A protein surface that mixes positive charges, negative charges and exposed hydrophobic side chains poses a chemical problem: a binder must cover the greasy parts without stranding the charges beside them. The target here, a glutaredoxin from Muldoonvirus, presents such a surface, and the binder is an antibody Fv. All structures and binding effects below are computed, not measured, and may be mistaken.

Target sequence: MIKVYGLPKRVENCYACKRTRQVLDALGVEYKYHEIYEMAGVISWKPGMRAVMQEARAVHGHSSVPLVYSGDTYVGGLRKLLEHLESLGYDTDI

Starting design: VH: QVQLVQSGAEVKKPGASVKVSCKASGYTGRFSFISWVRQAPGQGLEWMGWIDLGDGTTNYAQKLQGRVTMTTDTSTSTAYMELRSLRSDDTAVYYCARTADPVKLSRILWGRGTLVTVSS VL: DIQMTQSPSSVSASVGDRVTITCRASQGIDDDLAWYQQKPGKAPKLLIYAASKLRSGVPSRFSGSGSGTDFTLTISSLQPEDFATYYCQQYNDFKATFGGGTKVEIK

Computed backbone of the complex, before any changes:
Amino acid sequence: MIKVYGLPKRVENCYACKRTRQVLDALGVEYKYHEIYEMAGVISWKPGMRAVMQEARAVHGHSSVPLVYSGDTYVGGLRKLLEHLESLGYDTDI
Amino acid sequence: QVQLVQSGAEVKKPGASVKVSCKASGYTGRFSFISWVRQAPGQGLEWMGWIDLGDGTTNYAQKLQGRVTMTTDTSTSTAYMELRSLRSDDTAVYYCARTADPVKLSRILWGRGTLVTVSS
Amino acid sequence: DIQMTQSPSSVSASVGDRVTITCRASQGIDDDLAWYQQKPGKAPKLLIYAASKLRSGVPSRFSGSGSGTDFTLTISSLQPEDFATYYCQQYNDFKATFGGGTKVEIK
Repeated sequence: MIKVYGLPKRVENCYACKRTRQVLDALGVEYKYHEIYEMAGVISWKPGMRAVMQEARAVHGHSSVPLVYSGDTYVGGLRKLLEHLESLGYDTDI
Repeated sequence: QVQLVQSGAEVKKPGASVKVSCKASGYTGRFSFISWVRQAPGQGLEWMGWIDLGDGTTNYAQKLQGRVTMTTDTSTSTAYMELRSLRSDDTAVYYCARTADPVKLSRILWGRGTLVTVSS
Repeated sequence: DIQMTQSPSSVSASVGDRVTITCRASQGIDDDLAWYQQKPGKAPKLLIYAASKLRSGVPSRFSGSGSGTDFTLTISSLQPEDFATYYCQQYNDFKATFGGGTKVEIK
């Protein structure tokens, strides 16, 4: 199960987050998209999401979105996801 | 076999516009980005921007913001780059390059280039 | 925007020499760096992507190393066909920023 942590879908200012969902959808890869913020007039962390992002920075040096895991295994951002999918036999390029 | 076929050489006067085409011959893929890179005579490579052929999303170099427009015709798998208000320092070879994503370069394909000469 | 500083601007070398070209990014780019070869009148040819991965069909005498801000292209034994201009390019920010180029010339 691929897990993607990123900006709220209604905020279209994270191209890499949007692109990650587009690629996974087009390839038919099952995933969950976890929005890290709530957007209710102000931006605030969703429960547990600050800890997820802080752990990724501390353990993997990953400070950006999207943040991608395969199960409990760290993958990375968009480029690393594309490499991971290609290693599993998906055609991410023609 | 995928090939990128670019339009022919152009000669323009200062103040005019130029529109260069890049057709992805033999391509049927789901993901296609066309990047535009130019090179003035004797100079290095300069990235101009890219366009996502799927939804028309663009990303332009800040230096060219306001002067460049990239468009696509998905029915013909053709990308276009238009540069307006031409100056003599826009004289360059204009390359297109195709990738599946801006961060996935392993199978990048380059066009042969289009010479645009701007002279009075 | 991320700036790429490439050095040297040129190098004079003989067939068989080891050639080293460096590239420095103005901020961390992880390993999102590519190396291209370009000959006069031709489009650039990708040699290396992801800092160290050799594109299929590129001779093994080409190698890349580095991460973060400092990157190196090495040609272990220069061949006659390797006289060309070499460019680094970063792609960490969904843009493409090229270094200024290094011309490798026959001595």

The prefixes H: and L: mark the antibody's heavy and light chains, and unprefixed residues belong to the target. Numbering runs sequentially along each chain. The site includes the helical residues Tyr15, Arg19, Arg79 and Leu82, and an acidic tail running from Asp91 to Ile94. The starting design is the initial running best.

The first variant combines H:alanine 100 to isoleucine, in CDR-H3, with L:tyrosine 91 to methionine, in CDR-L3. The alanine rests against Asp93 and hydrogen-bonds to Arg19 through its backbone, while the tyrosine grazes Arg79. The change seems, by prediction, to hurt. The complex cannot be modelled reliably. A branched side chain may crowd the alanine's position, but either mutation could be responsible.

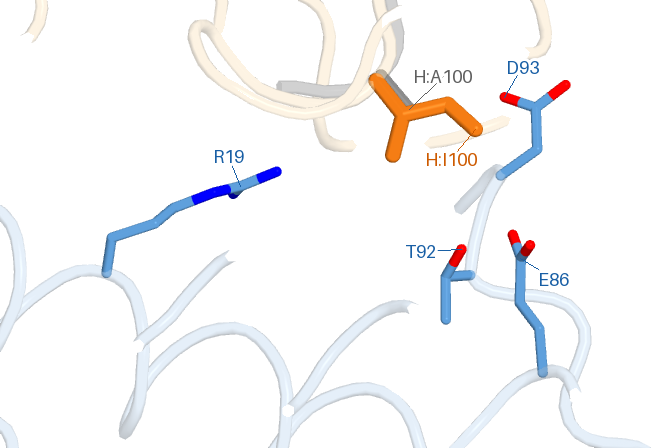
H:alanine 100 to isoleucine near Arg19 and Asp93, with the old side chain gray, the new one orange and target residues blue. Each close-up shows one of several predicted models, with close polar atoms joined by dashes; only those that persist from model to model count as bonds in the text.

The next mutation is H:phenylalanine 31 to leucine, in CDR-H1, where the ring lies against Arg19, Val23 and Ala26. Within the binder, this change decreases predicted affinity for the target. Leucine gives up that packing for a backbone hydrogen bond with Ile94, and H:Arg30 loses its bond to Ala26. New CDR-H2 contacts with Tyr15 and Lys18 do not compensate. A flat ring probably suits the planar guanidinium group of Arg19 better than a branched chain does.

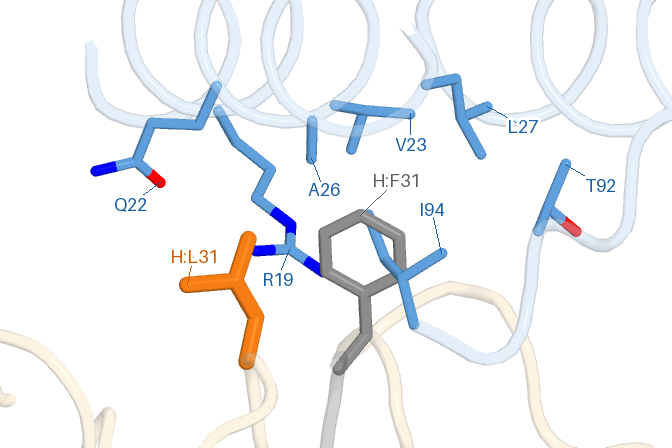
H:phenylalanine 31 to leucine, with Arg19, Val23, Ala26 and Ile94.

Now H:phenylalanine 33 to valine accompanies H:lysine 104 to tryptophan. The phenylalanine, in CDR-H1, touches Arg19. The lysine, in CDR-H3, lies along Leu82 and Thr92 and forms salt bridges with Glu86 and Asp93. If these mutations go ahead, the running best is expected to be outperformed, so both are carried forward. Tryptophan spreads over Leu82, Glu83, Glu86 and Thr92 and hydrogen-bonds to Thr92, while valine only brushes Tyr15. H:Phe31 also reaches Gln22 and Ile94. Broader packing may repay the lost salt bridges, although the credit cannot be divided between the mutations.

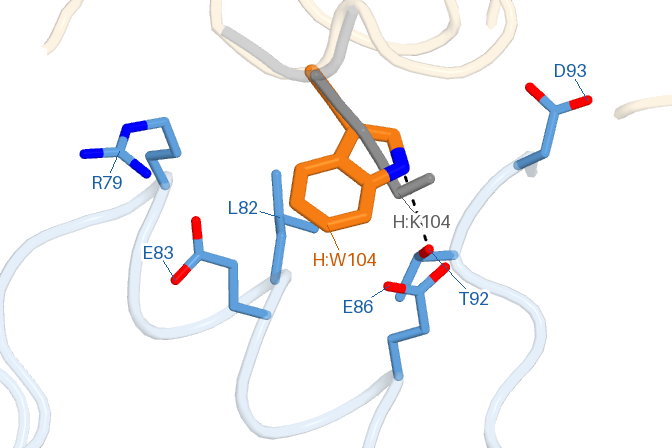
H:lysine 104 to tryptophan, with Leu82, Glu83, Glu86, Thr92 and Asp93.

Within CDR-H3, H:proline 102 to serine is paired with H:arginine 107 to tyrosine. The proline sits against Tyr15, and the arginine forms salt bridges with Asp91 and Asp93. Our model suggests that the pair greatly hinders recognition of the target. No dependable arrangement emerges. Plausibly the loop loses both the proline's rigidity and a charge matched to the acidic tail.

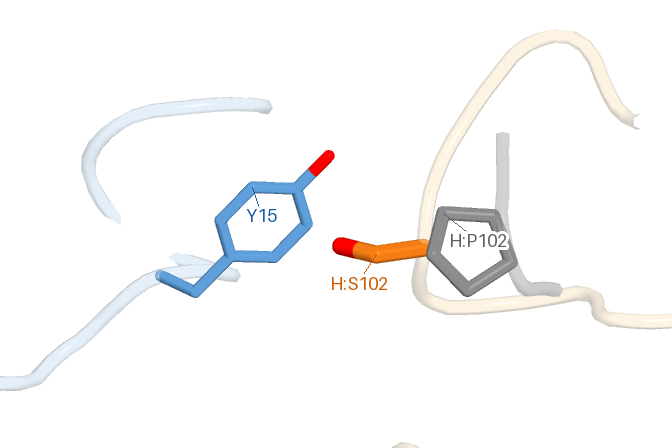
H:proline 102 to serine near Tyr15, with the variant laid onto the earlier design's pose.

Another variant joins H:aspartate 52 to proline, in CDR-H2, with L:aspartate 32 to leucine, in CDR-L1. The former aspartate touches and hydrogen-bonds to Tyr15, and the latter pairs with Arg79. In simulations of the complex, this variant is predicted to bind far less favorably than the running best. Its placement is uncertain, but neither new side chain can accept a hydrogen bond or balance a charge, which may explain the loss.

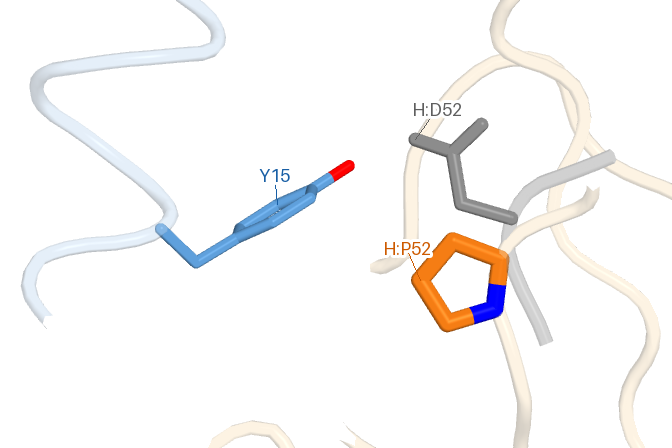
H:aspartate 52 to proline, beside Tyr15.

H:proline 102 to isoleucine, made alone, again replaces the ring that meets Tyr15. The change seems to hurt predicted binding. Isoleucine finds no lasting contact, and L:Phe94 also leaves Tyr15, although H:Arg30 regains its bond to Ala26. Hydrophobicity alone appears insufficient; proline probably supplies a shape and backbone restraint that fit the tyrosine.

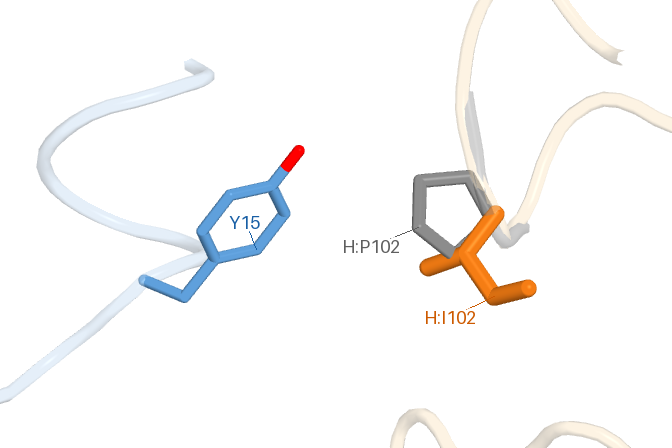
H:proline 102 to isoleucine, beside Tyr15.

Next, H:aspartate 55 to isoleucine, in CDR-H2, comes with L:aspartate 32 to glutamate. These aspartates form salt bridges with Lys18 and Arg79, respectively. Together, the mutations decrease the binder's computed affinity. Isoleucine lies against Tyr15, Lys18, Arg19 and Gln22. Glutamate keeps the bridge to Arg79, but L:Tyr91 loses touch with that arginine. The added packing may not repay leaving Lys18 unpaired, or the longer acid may disturb the fit around Arg79.

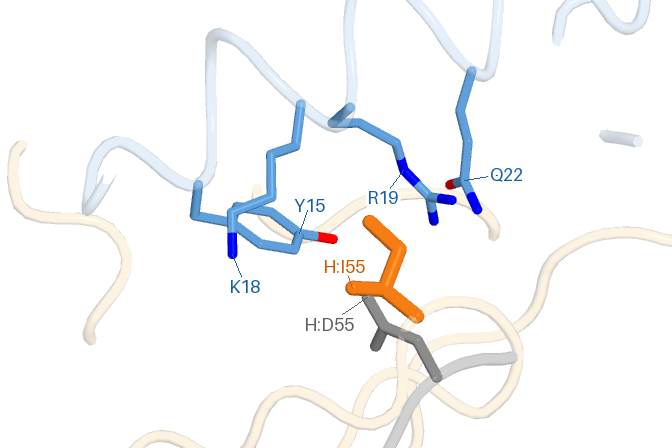
H:aspartate 55 to isoleucine, with Tyr15, Lys18, Arg19 and Gln22.

H:valine 33 to alanine trims a side chain that only skims Tyr15. If this mutation goes ahead, the running best is predicted to remain the better binder. Alanine makes no persistent contact. So small a loss hardly explains the result, and valine may instead support neighboring binder residues.

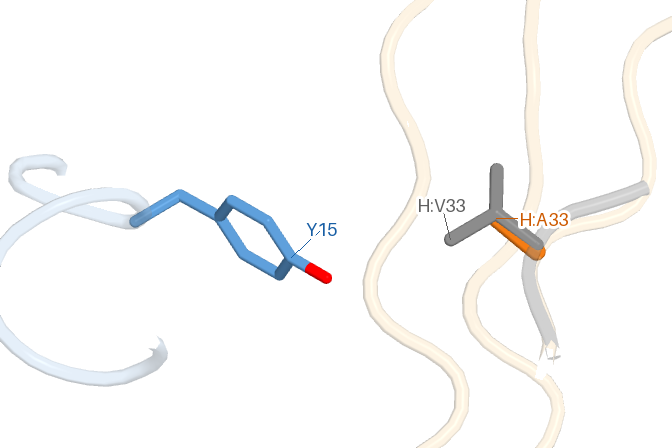
H:valine 33 to alanine, near Tyr15.

H:valine 33 to tryptophan enlarges that same side chain near Tyr15, while H:arginine 107 to asparagine replaces the partner of Asp91 and Asp93. Our model suggests that this combination severely hinders recognition. It yields no trustworthy structure. Tryptophan may be too bulky, and asparagine is short and uncharged. Both variants lacking H:Arg107 fare very poorly, though each carries another mutation.

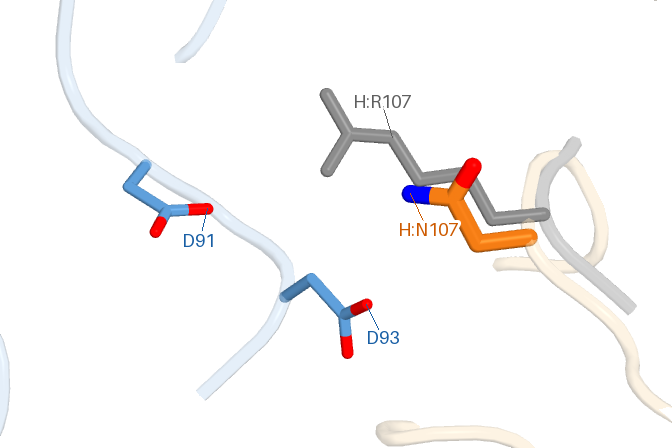
H:arginine 107 to asparagine, with Asp91 and Asp93.

H:tryptophan 104 to arginine exchanges the ring covering Leu82, Glu83, Glu86 and Thr92 for a positive side chain. In simulations, the variant is expected to bind about as favorably as the running best, which keeps its tryptophan. Arginine still lies along Leu82 and Thr92 and hydrogen-bonds to the Thr92 backbone, but it approaches the like charge of Arg19, and H:Asp101 loses contact with Leu82. An aromatic ring therefore seems dispensable if a large side chain can still pack and donate a hydrogen bond.

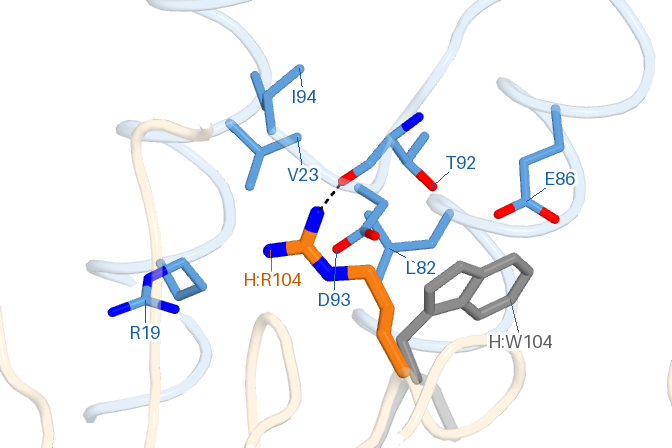
H:tryptophan 104 to arginine, with Arg19, Leu82, Glu86 and Thr92.

L:asparagine 92 to isoleucine alters a CDR-L3 residue with no stable target contact. The change seems to help in the model, and it joins the running best. Isoleucine makes no stable contact either. Elsewhere, L:Lys53 settles against Glu83, while L:Asp31 moves near that same negative charge. These contacts do not clearly explain the gain, which may come indirectly through loop shape.

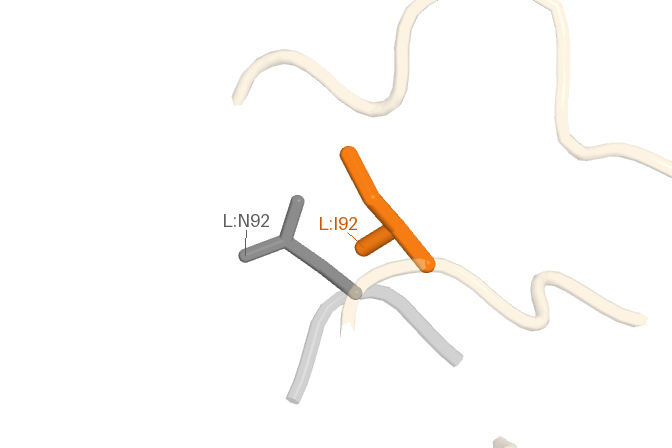
L:asparagine 92 to isoleucine, with no target residue close enough to be drawn.

H:proline 102 to asparagine is now combined with L:aspartate 32 to leucine. The proline meets Tyr15, and the aspartate lies against Arg79 in a salt bridge. These changes sharply decrease the binder's predicted affinity. The complex has no reliable structure. The result fits earlier losses at both positions, suggesting roles for the rigid ring and the acid without separating them.

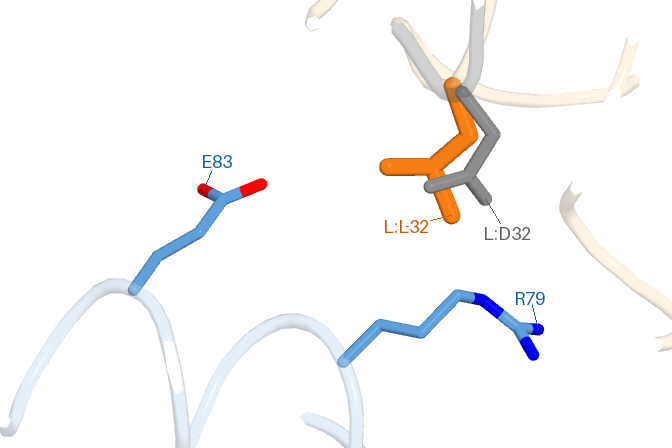
L:aspartate 32 to leucine, with Arg79 and Glu83.

Another pairing is H:phenylalanine 31 to serine with H:alanine 100 to tyrosine. The phenylalanine touches Arg19, Gln22, Ala26 and Ile94, and shares a backbone hydrogen bond with Ile94. The alanine still contacts Arg19 and Asp93. If these mutations go ahead, the running best is expected to be much the better binder. The model cannot place the variant with confidence. Serine removes the ring beside Arg19, and tyrosine may overfill the alanine's space.

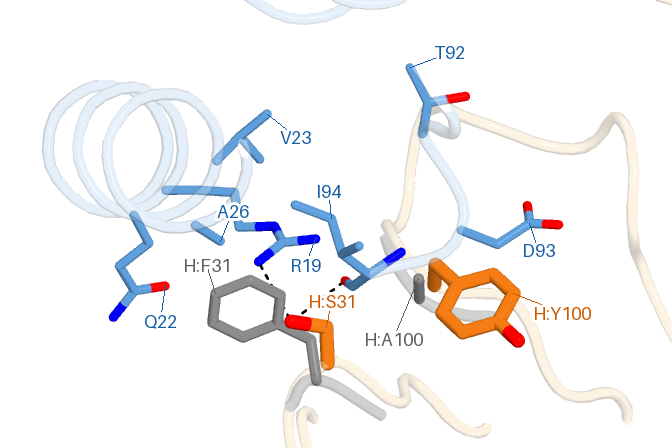
H:phenylalanine 31 to serine and H:alanine 100 to tyrosine, with Arg19, Gln22, Ala26, Asp93 and Ile94.

H:aspartate 101 to glutamine neutralizes a CDR-H3 residue that forms a salt bridge with Arg19 and touches Leu82. Our model suggests that this enhances recognition, and the mutation is kept. Glutamine hydrogen-bonds to Arg19 and lies against both Arg19 and Leu82. H:Phe31 regains Val23 and L:Asp31 moves away from Glu83, though H:Ala100 loses its bond to Arg19. A neutral amide probably satisfies the arginine without placing negative charge beside a leucine and near the acidic tail.

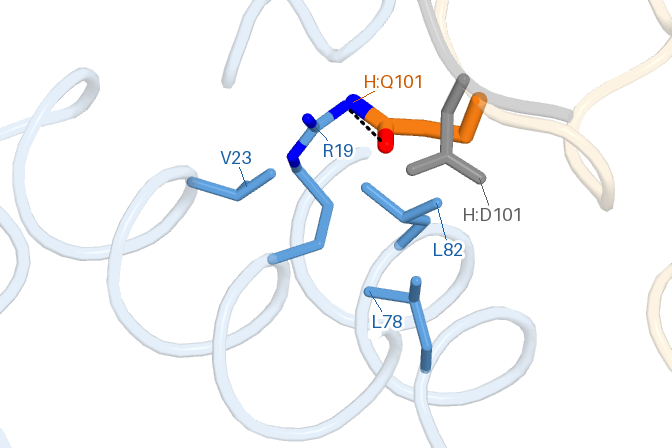
H:aspartate 101 to glutamine, with Arg19, Val23, Leu78 and Leu82.

H:phenylalanine 31 to histidine replaces a ring that now touches Arg19, Gln22, Val23, Ala26 and Ile94. In simulations, this variant is predicted to bind more favorably than the running best, and it takes that design's place. Histidine contacts only Arg19, packing against it and hydrogen-bonding to it. H:Arg30 leaves Ala26 to engage Asp91 and the Asp93 backbone, H:Ala100 reaches Ile94, and H:Asp52 loses a salt bridge to Arg19. Unlike leucine or serine, histidine keeps a flat ring, and its added polarity likely suits the arginine.

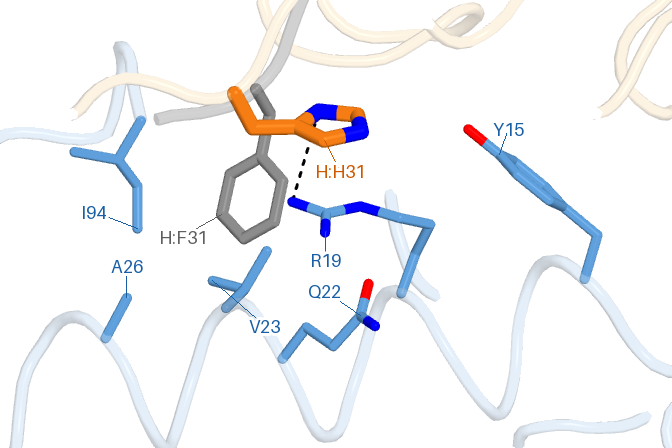
H:phenylalanine 31 to histidine, with Arg19, Gln22, Val23, Ala26 and Ile94.

This variant is the best overall, carrying H:His31, H:Val33, H:Gln101, H:Trp104 and L:Ile92. It is predicted to bind far better than the starting design, with a confidently modelled interface.

Final design: VH: QVQLVQSGAEVKKPGASVKVSCKASGYTGRHSVISWVRQAPGQGLEWMGWIDLGDGTTNYAQKLQGRVTMTTDTSTSTAYMELRSLRSDDTAVYYCARTAQPVWLSRILWGRGTLVTVSS VL: DIQMTQSPSSVSASVGDRVTITCRASQGIDDDLAWYQQKPGKAPKLLIYAASKLRSGVPSRFSGSGSGTDFTLTISSLQPEDFATYYCQQYIDFKATFGGGTKVEIK

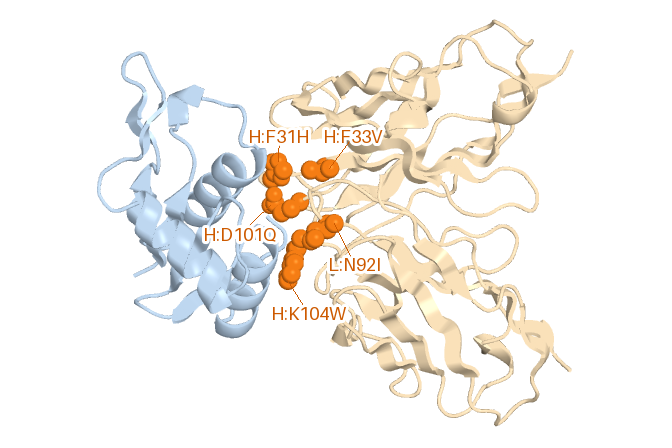
The whole final complex, with the target pale blue, the binder pale orange and side chains that differ from the start as orange spheres.

The predictions favor neutral hydrogen-bonding partners for Arg19, namely a flat polar ring at H:31 and an amide at H:101. They favor proline at H:102 against Tyr15, which H:Trp50, H:Asp52 and L:Phe94 also surround, and a medium-sized valine nearby at H:33. H:Val103 covers Leu78, while Leu82 and Thr92 suit a large hydrogen-bond donor at H:104, either tryptophan or arginine. Isoleucine is preferred to asparagine at L:92, for unclear reasons.

Elsewhere, the favored designs match charges: H:Asp55 with Lys18, L:Asp31 and L:Asp32 with Arg79, and H:Arg30, H:Arg98 and H:Arg107 with the acidic tail. The predictions argue against replacing the proline, removing the ring at H:31 or shrinking H:33 to alanine. More tentatively, since the evidence comes from paired mutations, they discourage enlarging H:Ala100 or giving up the charges at H:52, H:55, H:107 and L:32.